The target is the c-di-GMP-binding flagellar brake protein YcgR from Marinobacter, possibly a single domain of it.

Target sequence: MQVNAGIQITDSSGETFTGTCIDLSATGMQLLVDRPMEVGATLSTRMDSADAQVAALETECEVMRCQQQDDGYLLGVNITRLAQ

Starting antibody Fv, with heavy (HC) and light (LC) chains each numbered sequentially: VH: EVQLQQSGPELVQPGASVKISCKTSGYTFEKLVIHWVKQSHGKSLEWIGGIIPLYEFASYKQSFKDKATLTVDKSSSTAYMELNSLTSEDSAVYYCATDGLLYWGQGTLVTVSA VL: DILLTQSPAILSVSPGERVSFSCRASQSVGRNLHWFQQRINGSPRLLIEYANRLLSGIPSRFSGSGSGTDFTLTINSVESEDIADYYCQQNTVRGITFGSGTKLEIK

Modelled complex:
């Protein structure tokens, strides 16, 4: 599913930054971010919905791929569990 | 650690439907992502789809979009897969798995009789 | 879709021998390649994630290597309990793919 929405990302050191969620499925996401990430790194994410009746999507993810692009890094991440 | 207990074997006729259950324990069901995998006799594993119970959001492999339906019952911590319009090609062992593919159910044998 | 091809289909070795399983991806998957063991009548068991990361509780005789398109699972000294089918697996955001499998037999 194409999303193209802002997403808050927290890395294993606890640093929080913003990226763009390009694509979403039950298995994972594609995220466009401003920094490289190691394959196997864990991330926490939060993506708010424009619809106030829909809960924010909060996930625990692992980085599967990191590909440099002209304006950032395209991450493929695997959703391992949802966060509370 | 998560435990996944699947429903027992099914013997069904062609054209019928079957619904397989996967009961979870050992973790909060709504925090899981549940995957379903097919294994035909003597063949490799095929991912069917996955579901996020909290949102009841399912994604499917393209070849299974018209074959399988993934649902959940949050009150019983159980995931379900329904297979419709069964043919002999649907005879297989079906697994549920979670936490990536770390924890697996024991498998459910579905046999479609001629 | 990414096709994962495993070779050979059957490996037959004596106890104590070193054995290697090959997995080739139809396009680069980086290090996003994982290995599973499945004993007869058992469910799949994750052994190695991200090409070379051995899971807790898996014997150290198992190891993995490779990146891109060519990957190898190695058992340094095969034991009888290692009789099983072995599968490679990769993820994309659009889905999960398994390899064709390699059966390990002990002479």
């Amino acid at each position: 599913m194409q999303v193209n929405a802002g997403i808050q990302i927290t890395d294993s050191s606890g640093e929080t930054f913003t990226g763009t969620c390009i694509d979403l499925s039950a298995t994972g996401m594609q995220l466009l971010v401003d920094r490289p990430m190691e394959v196997g790194a864990t991330l926490s994410t939060r993506m708010d919905s424009a619809d106030a009746q829909v809960a924010a999507l909060e996930t625990e993810c692992e980085v599967m791929r990191c590909q440099q692009q002209d304006d950032g890094y395209l991450l493929g991440v695997n959703i391992t569990r949802l966060a509370q | 650690e998560v435990q996944l207990q699947q429903s027992g074997p099914e013997l069904v006729q062609p054209g019928a439907s079957v619904k397989i259950s996967c009961k979870t324990s050992g973790y909060t069901f709504e925090k899981l992502v549940i995957h379903w995998v097919k294994q035909s006799h003597g063949k490799s594993l095929e991912w069917i789809g996955g579901i996020i119970p909290l949102y009841e959001f399912a994604s499917y492999k393209q070849s299974f979009k018209d074959k399988a339906t993934l649902t959940v019952d949050k009150s019983s911590s159980t995931a379900y897969m329904e297979l419709n319009s069964l043919t002999s090609e649907d005879s297989a062992v079906y697994y549920c798995a979670t936490d990536g593919l770390l924890y697996w159910g024991q498998g459910t044998l579905v046999t479609v009789s001629a | 879709d990414i096709l994962l091809t495993q070779s050979p289909a059957i490996l037959s070795v004596s106890p104590g021998e070193r054995v290697s399983f090959s997995c080739r991806a139809s396009q680069s998957v980086g290090r996003n390649l994982h290995w599973f063991q499945q004993r007869i009548n058992g469910s799949p068991r994750l052994l190695i994630e991200y090409a070379n990361r051995l899971l807790s509780g898996i014997p150290s005789r198992f190891s993995g290597s490779g990146s891109g398109t060519d990957f190898t699972l190695t058992i340094n000294s095969v034991e009888s309990e290692d009789i099983a089918d072995y599968y490679c697996q990769q993820n994309t955001v659009r889905g999960i793919t398994f390899g064709s499998g390699t059966k390990l037999e002990i002479k």

All structures and binding outcomes here are computer predictions, and none has been measured.

## HC K31Q and HC D99G

Is the variant with HC K31Q and HC D99G a gain, a loss or neutral for binding?

Prediction: A loss.

In the starting design, HC Lys31 rests against target Gln84 and shares a backbone hydrogen bond with target Leu82, while HC Asp99 forms a salt bridge with target Arg81. Glycine cannot make that bridge, a plausible cost, but the variant has no reliable pose and either change could be responsible.

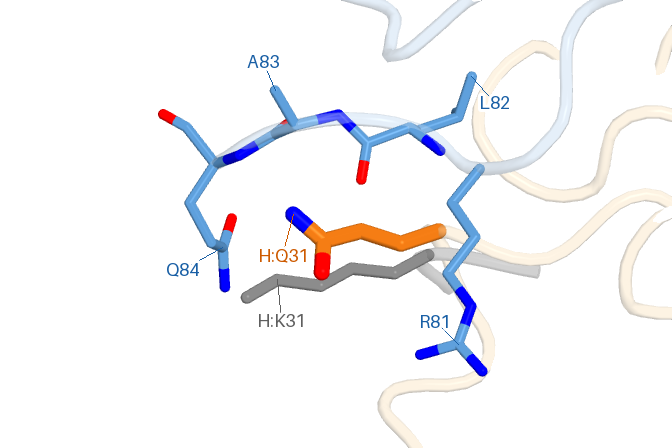
HC K31Q laid onto the earlier pose near target Arg81, Leu82 and Gln84, with the old side chain gray, the new one orange and target residues blue. Each close-up shows one of several predicted models, with close polar atoms joined by dashes; some don't hold up in repeat predictions, and the text doesn't count them.

## HC K31L

Judge the HC K31L variant: does binding to the target drop?

Prediction: No, it climbs.

Leucine in this CDR-H1 position keeps lysine's backbone hydrogen bond to target Leu82 and its contact with Gln84, and now also packs against Leu82. A branched, nonpolar side chain probably suits that hydrophobic neighbor better than a flexible, charged one. This becomes the best design so far.

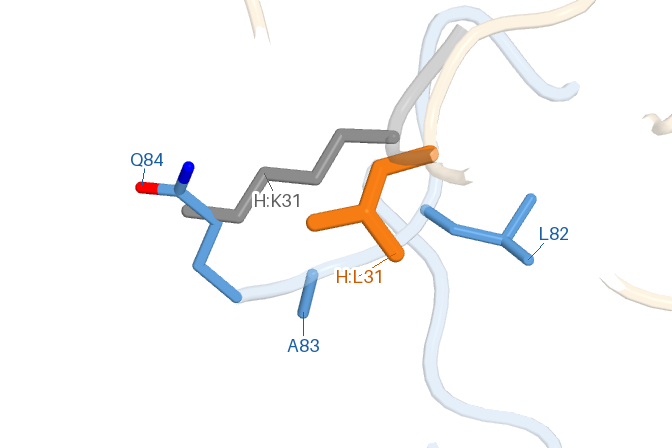
HC K31L beside target Leu82, Ala83 and Gln84.

## LC N91M and LC R94Y

Could LC N91M with LC R94Y weaken the interaction with the target?

Prediction: Yes, it likely weakens it.

In CDR-L3, Asn91 touches target Met64 and hydrogen-bonds to Asn78. Methionine instead lies against target Thr27 and Asn78, bonding to the latter through backbone. LC Tyr94 hydrogen-bonds to target Gln30, whereas arginine only grazed Thr27. Elsewhere, HC Tyr55 leaves target Leu82 and LC Arg31 loses its bond to target Val39, which may outweigh the additions. Neither change is kept.

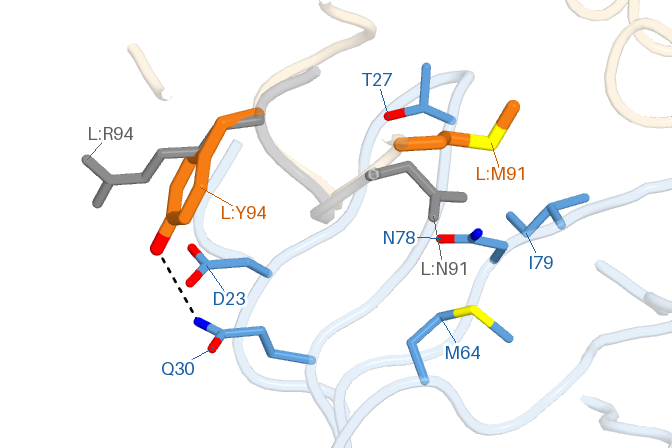
LC N91M and LC R94Y with target Thr27, Gln30, Met64 and Asn78.

## HC V33I and LC T92D

Could you tell me whether HC V33I with LC T92D improves affinity for the target?

Prediction: No, affinity drops.

The longer HC Ile33 packs against target Ala26 and Ile79, which valine only brushed. LC Asp92 keeps threonine's backbone bond to target Thr27 and adds a salt bridge to Arg65. However, LC Arg94 now sits near that same positive charge, and HC His35, HC Tyr55 and LC Arg31 each lose a contact. These side effects may explain why the pair is dropped.

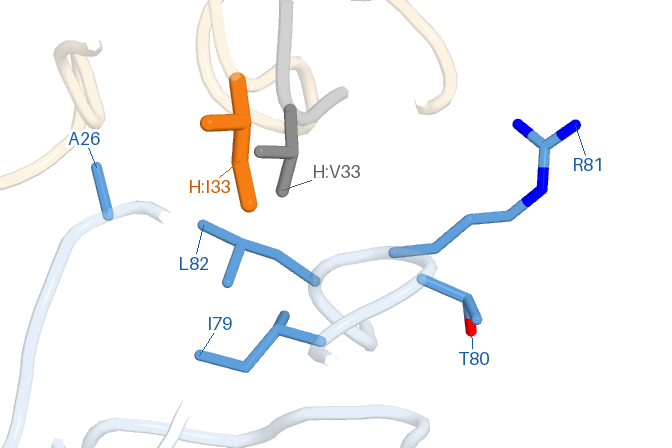
HC V33I with target Ala26, Ile79 and Leu82.

## HC L54P

If the binder carried HC L54P, would its binding get stronger?

Prediction: No, it would weaken instead.

Leu54 in CDR-H2 packs against target Leu82, while proline makes no lasting contact. The neighboring HC Tyr55 also loses Leu82, although HC Val33 picks it up. Proline's short ring and constrained backbone probably leave this loop less able to cover the hydrophobic patch, so leucine stays.

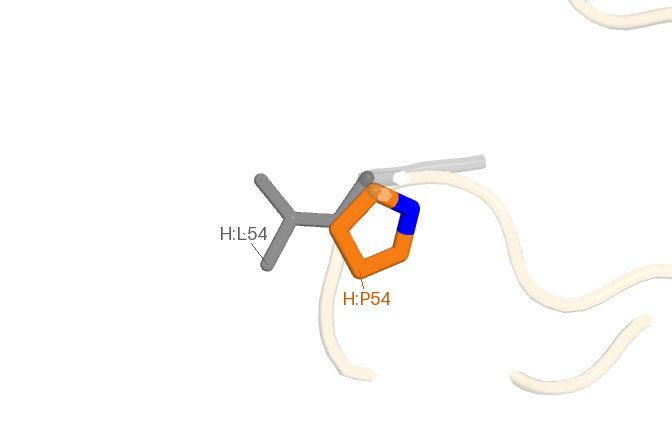
HC L54P, with the old binder laid onto the new pose and no target residue close enough to draw.

## HC F57Y and LC N32F

I need a binder at least as good as the best design so far. Does HC F57Y with LC N32F clear that bar?

Prediction: No, it falls far short.

HC Phe57 lies against target Ser25 and Ala26, and LC Asn32 against target Met64. Both replacements add bulk, a hydroxyl in one case and an aromatic ring in the other. Crowding is possible, but without a dependable pose the cause remains open.

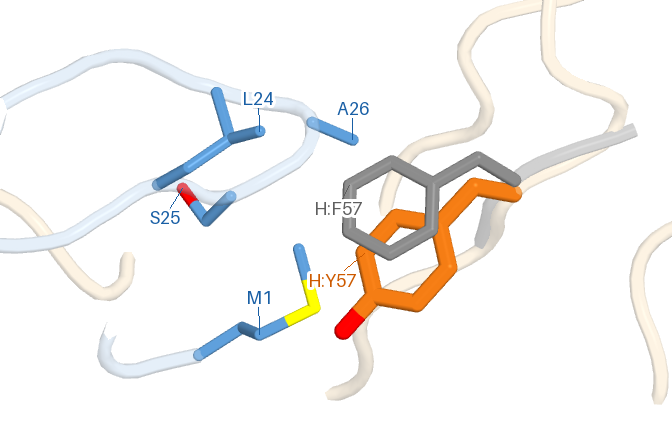
HC F57Y laid onto the earlier pose near target Met1, Leu24, Ser25 and Ala26.

## HC L31M

Would you label HC L31M a gain, a loss or neutral for binding?

Prediction: A large loss.

HC Leu31 contacts target Leu82 and Gln84. Methionine is also nonpolar, yet the model can no longer place the binder with confidence. Leucine's branched shape may matter more than hydrophobicity alone, though the contacts do not explain so steep a fall. Leucine is retained.

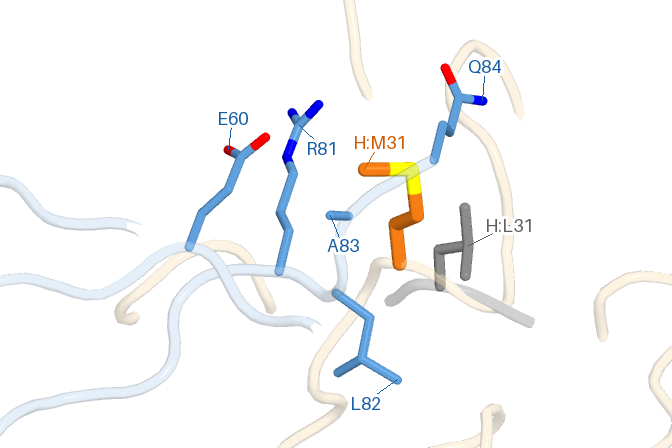
HC L31M laid onto the earlier pose near target Arg81, Leu82 and Gln84.

## HC T28H and HC F57S

Judge the variant with HC T28H and HC F57S: does binding drop?

Prediction: Yes, it drops sharply.

HC Thr28 hydrogen-bonds to target Gln84, and histidine may not reproduce that geometry. Serine removes the HC Phe57 ring that covers target Ser25 and Ala26. No trustworthy pose emerges, and the two effects cannot be separated. Both original residues stay.

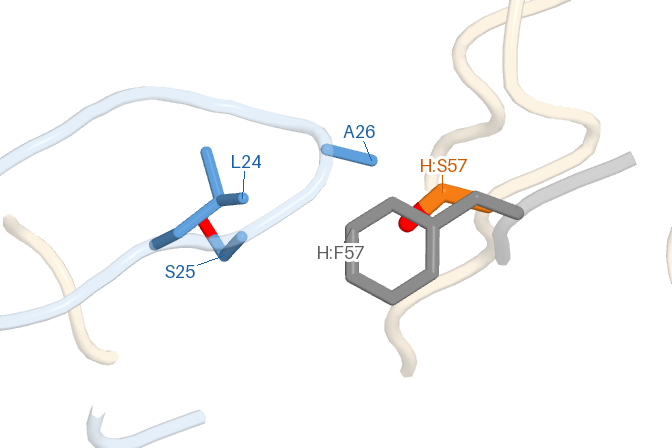
HC F57S laid onto the earlier pose near target Leu24, Ser25 and Ala26.

## HC V33I and LC V93E

Could HC V33I with LC V93E weaken the interaction?

Prediction: Unlikely; it should strengthen it.

LC Val93 sits among target Asp23, Leu24, Gly28, Met29 and Gln30. Glutamate keeps its backbone bonds to target Ser25 and Thr27, packs against Gly28 and Gly76, and forms a salt bridge with Arg65. HC Ile33 packs against target Ala26 and Leu82, which valine only skimmed.

The pose shifts: LC Asn32 gains a hydrogen bond to target Glu62, while HC Leu31 lets go of target Leu82. Charge pairing and fuller packing may both help, and the two changes carry forward together.

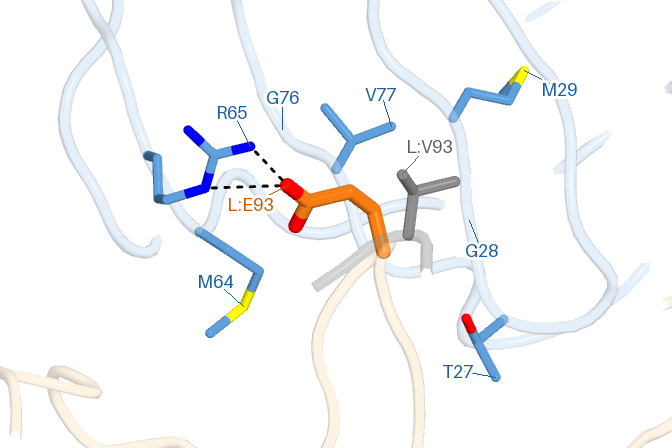
LC V93E with target Thr27, Gly28, Arg65 and Gly76.

## HC G50R and LC G95K

Would you say HC G50R with LC G95K improves affinity?

Prediction: No, affinity drops steeply.

HC Gly50 just reaches target Ala26, and LC Gly95 makes a backbone hydrogen bond to target Thr27. Long, positive side chains probably find little room where this target loop approaches so closely, though the variant gives no credible pose to check. Both glycines remain.

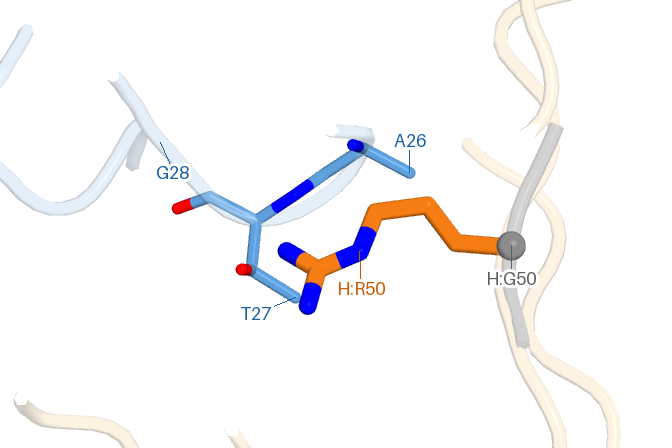
HC G50R laid onto the earlier pose near target Ala26, Thr27 and Gly28.

## HC Y55G and LC N91V

With HC Y55G and LC N91V, would binding get stronger?

Prediction: No, it would stay about the same.

HC Tyr55 packs against target Val54 and Leu57 and bonds to the Leu57 backbone; glycine gives up nearly all of this. LC Val91 meanwhile settles against target Thr27 and Asn78, where asparagine had only glancing contacts with Met64 and Asn78. The effects may cancel, or both may be small. The pair is not adopted.

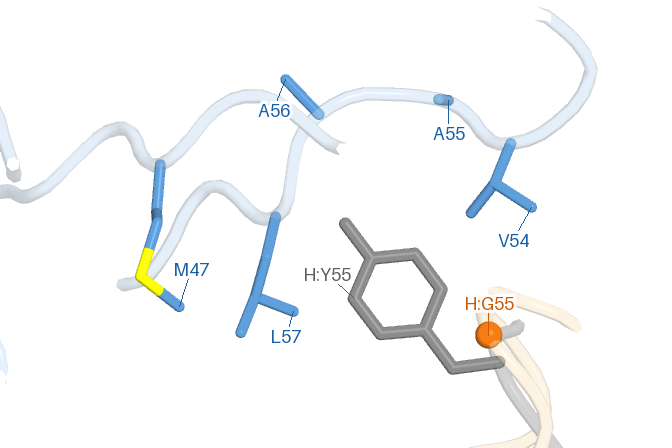
HC Y55G with target Val54, Ala55 and Leu57.

## LC T92D

Does LC T92D alone bind at least as well as the best design so far?

Prediction: Yes, it roughly matches it.

Aspartate preserves the backbone bond to target Thr27 and adds a salt bridge to Arg65. LC Glu93 already pairs with that arginine, so a second acid may add little beyond the cost of shedding its water. Threonine stays.

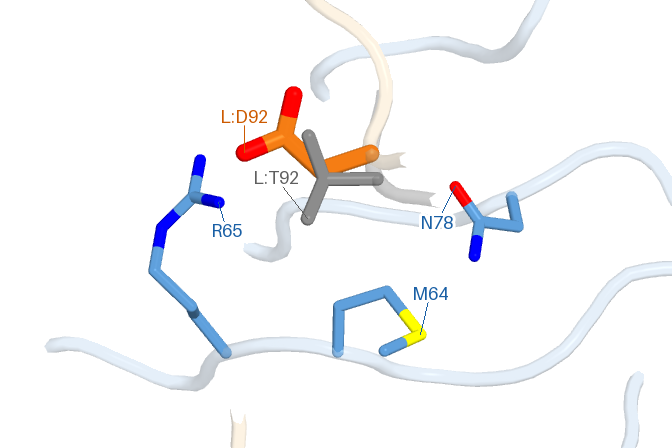
LC T92D with target Met64, Arg65 and Asn78.

## LC N32H and LC N91M

Is LC N32H with LC N91M a gain, a loss or neutral for binding?

Prediction: A gain.

In CDR-L1, Asn32 bonds to target Glu62 and touches Met64. Histidine keeps both contacts, adds a hydrogen bond to target Asn78 and packs against all three, so its polar ring seems well suited to this mixed surface. LC Met91 packs against target Thr27, where asparagine made little contact with anything.

LC Ser28 also gains a backbone bond to target Arg65, while LC Glu93 loses its backbone bonds to target Ser25 and Thr27. The changes share the credit and give the new best design so far.

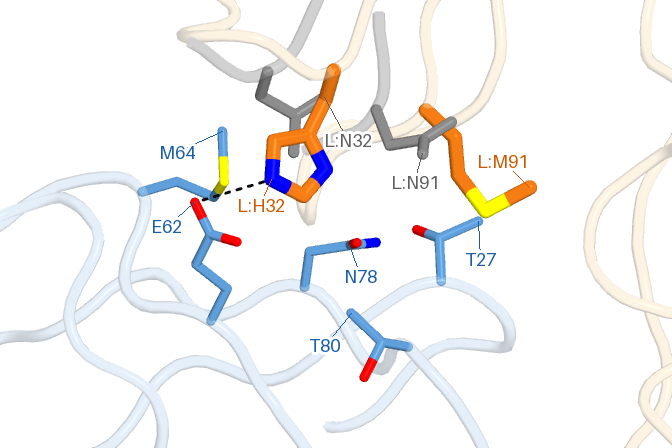
LC N32H and LC N91M with target Thr27, Glu62, Met64 and Asn78.

## LC R94Y

Judge LC R94Y on its own: does binding drop?

Prediction: No, it holds steady.

LC Arg94 lies against target Arg65 despite their like charges. Tyrosine keeps the contact without the repulsion, but LC Glu93 slips off target Val77. Either the repulsion is mild or its relief is offset. Arginine is kept.

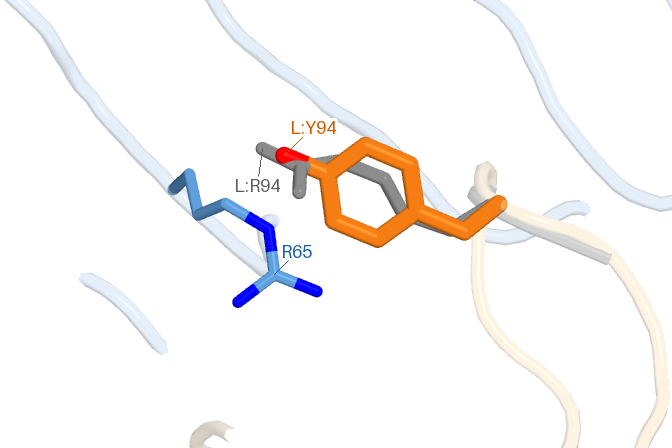
LC R94Y beside target Arg65.

## HC L32R and LC E93P

Could HC L32R with LC E93P weaken the interaction?

Prediction: Yes, it likely weakens it greatly.

HC residue 32 only grazes target Leu82 as either leucine or arginine. LC Pro93 still packs against target Gly28, Gly76 and Val77 and restores backbone bonds to Ser25 and Thr27, but loses glutamate's Met64 contact and Arg65 salt bridge. LC Ser28 and LC Arg94 also release target Arg65. That loss is a likely cause, although HC Arg32 could disturb its own loop. Neither change is kept.

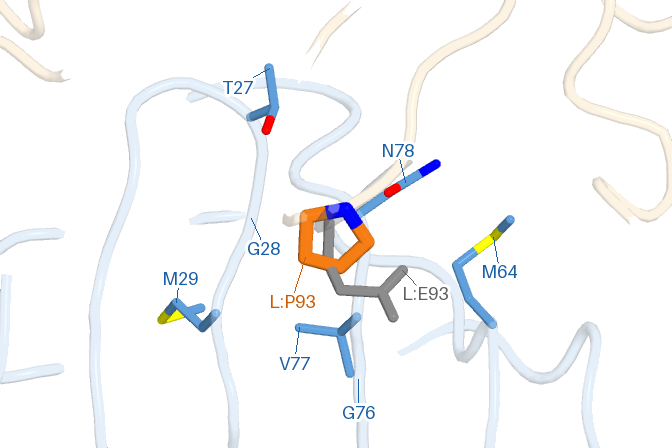
LC E93P with target Gly28, Met64, Gly76 and Val77.

## HC G100T and LC G30N

Can you tell me whether HC G100T with LC G30N improves affinity?

Prediction: No, affinity is steady.

Both glycines make little or no target contact. HC Thr100 merely brushes target Thr80, and LC Asn30 skims target Val39, Val63 and Met64, while HC Ile33 loses target Ala26. These peripheral sites seem to tolerate small polar side chains without benefiting, and the glycines stay.

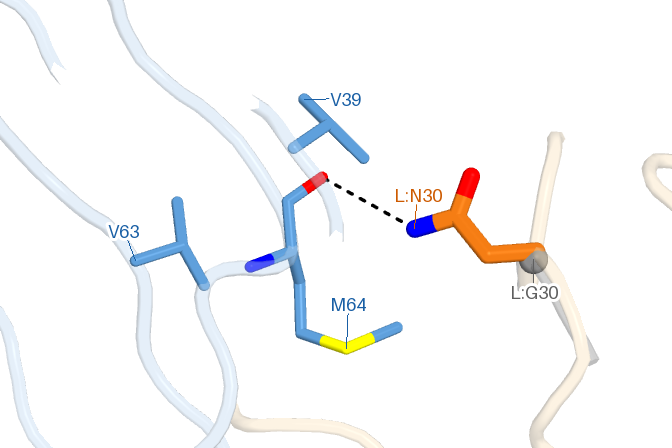
LC G30N with target Val39, Val63 and Met64.

## LC T92V

If the binder carried LC T92V, would binding get stronger?

Prediction: No, it would weaken considerably.

Valine swaps threonine's hydroxyl for a methyl group. The backbone bond to target Thr27 survives, but LC residues 92 and 93 both lose target Met64, and LC Ser28 loses its bond to target Arg65. Since aspartate was tolerated in an earlier design, polarity here may help position the loop. Threonine remains.

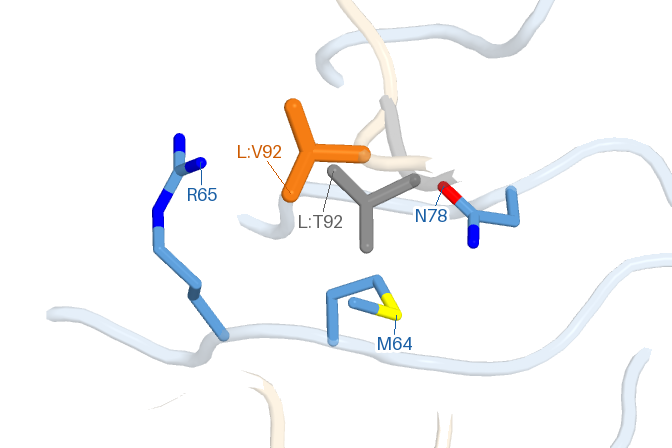
LC T92V with target Met64, Arg65 and Asn78.

## LC S28V and LC T92I

Does LC S28V with LC T92I at least equal the best design so far?

Prediction: No, it falls well short.

LC Val28 loses serine's backbone bond to target Arg65 and makes no stable contact. LC Ile92 keeps the bond to target Thr27 but leaves Met64, as valine did. LC Glu93 again regains backbone bonds to target Ser25 and Thr27, without rescuing the design. This fits a preference for polarity at LC position 92, though S28V may contribute.

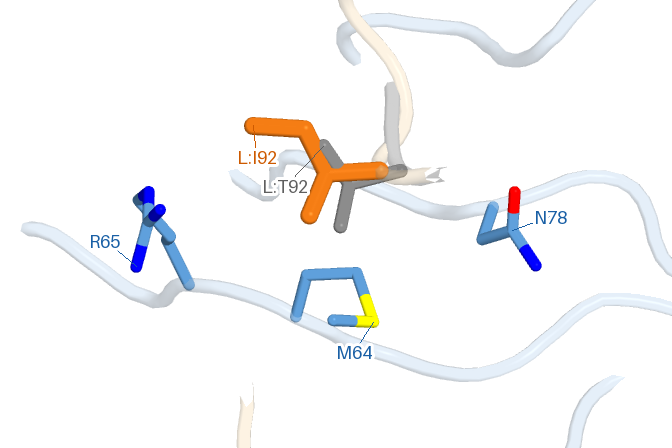
LC T92I with target Met64, Arg65 and Asn78.

## What the predictions favor

The best design overall carries HC K31L, HC V33I, LC N32H, LC N91M and LC V93E. It is predicted to bind far better than the start, with a confidently modelled interface.

Final sequence: VH: EVQLQQSGPELVQPGASVKISCKTSGYTFELLIIHWVKQSHGKSLEWIGGIIPLYEFASYKQSFKDKATLTVDKSSSTAYMELNSLTSEDSAVYYCATDGLLYWGQGTLVTVSA VL: DILLTQSPAILSVSPGERVSFSCRASQSVGRHLHWFQQRINGSPRLLIEYANRLLSGIPSRFSGSGSGTDFTLTINSVESEDIADYYCQQMTERGITFGSGTKLEIK

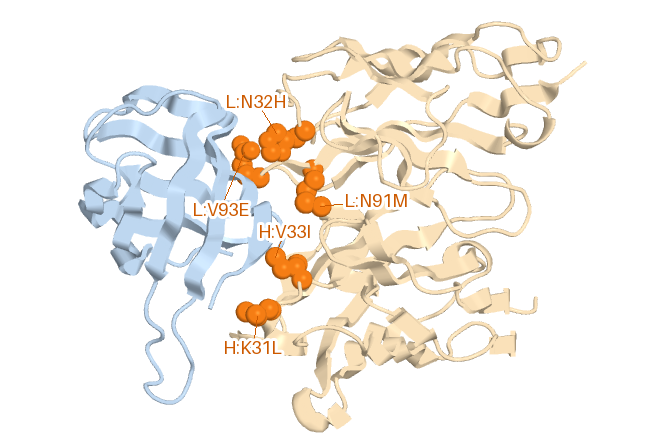
The final complex, with the target pale blue, the binder pale orange and side chains that differ from the start as orange spheres.

On the light chain, the predictions favor a polar grip around target Glu62, Met64, Arg65 and Asn78. LC His32 supplies hydrogen bonds and packing, LC Glu93 pairs with Arg65, and LC Thr92 touches Met64. LC Met91 and the CDR-L3 backbone hold target Thr27.

On the heavy chain, they favor nonpolar and aromatic packing: HC Leu31 against target Gln84, HC Ile33 against target Ala26 and Leu82, HC Leu54 against target Ala55, and HC Phe57 over target Met1, Leu24 and Ser25. Of the five retained changes, only K31L is shown to help on its own.

They disfavor methionine at HC 31, proline at HC 54 and nonpolar branched residues at LC 92. On the evidence of paired changes only, also avoid replacing HC Phe57, removing the acid at LC 93, or putting long, charged side chains at HC 50 and LC 95. Around target Arg65, keeping the existing contacts appears to matter more than adding a second acid or removing a neighboring positive charge.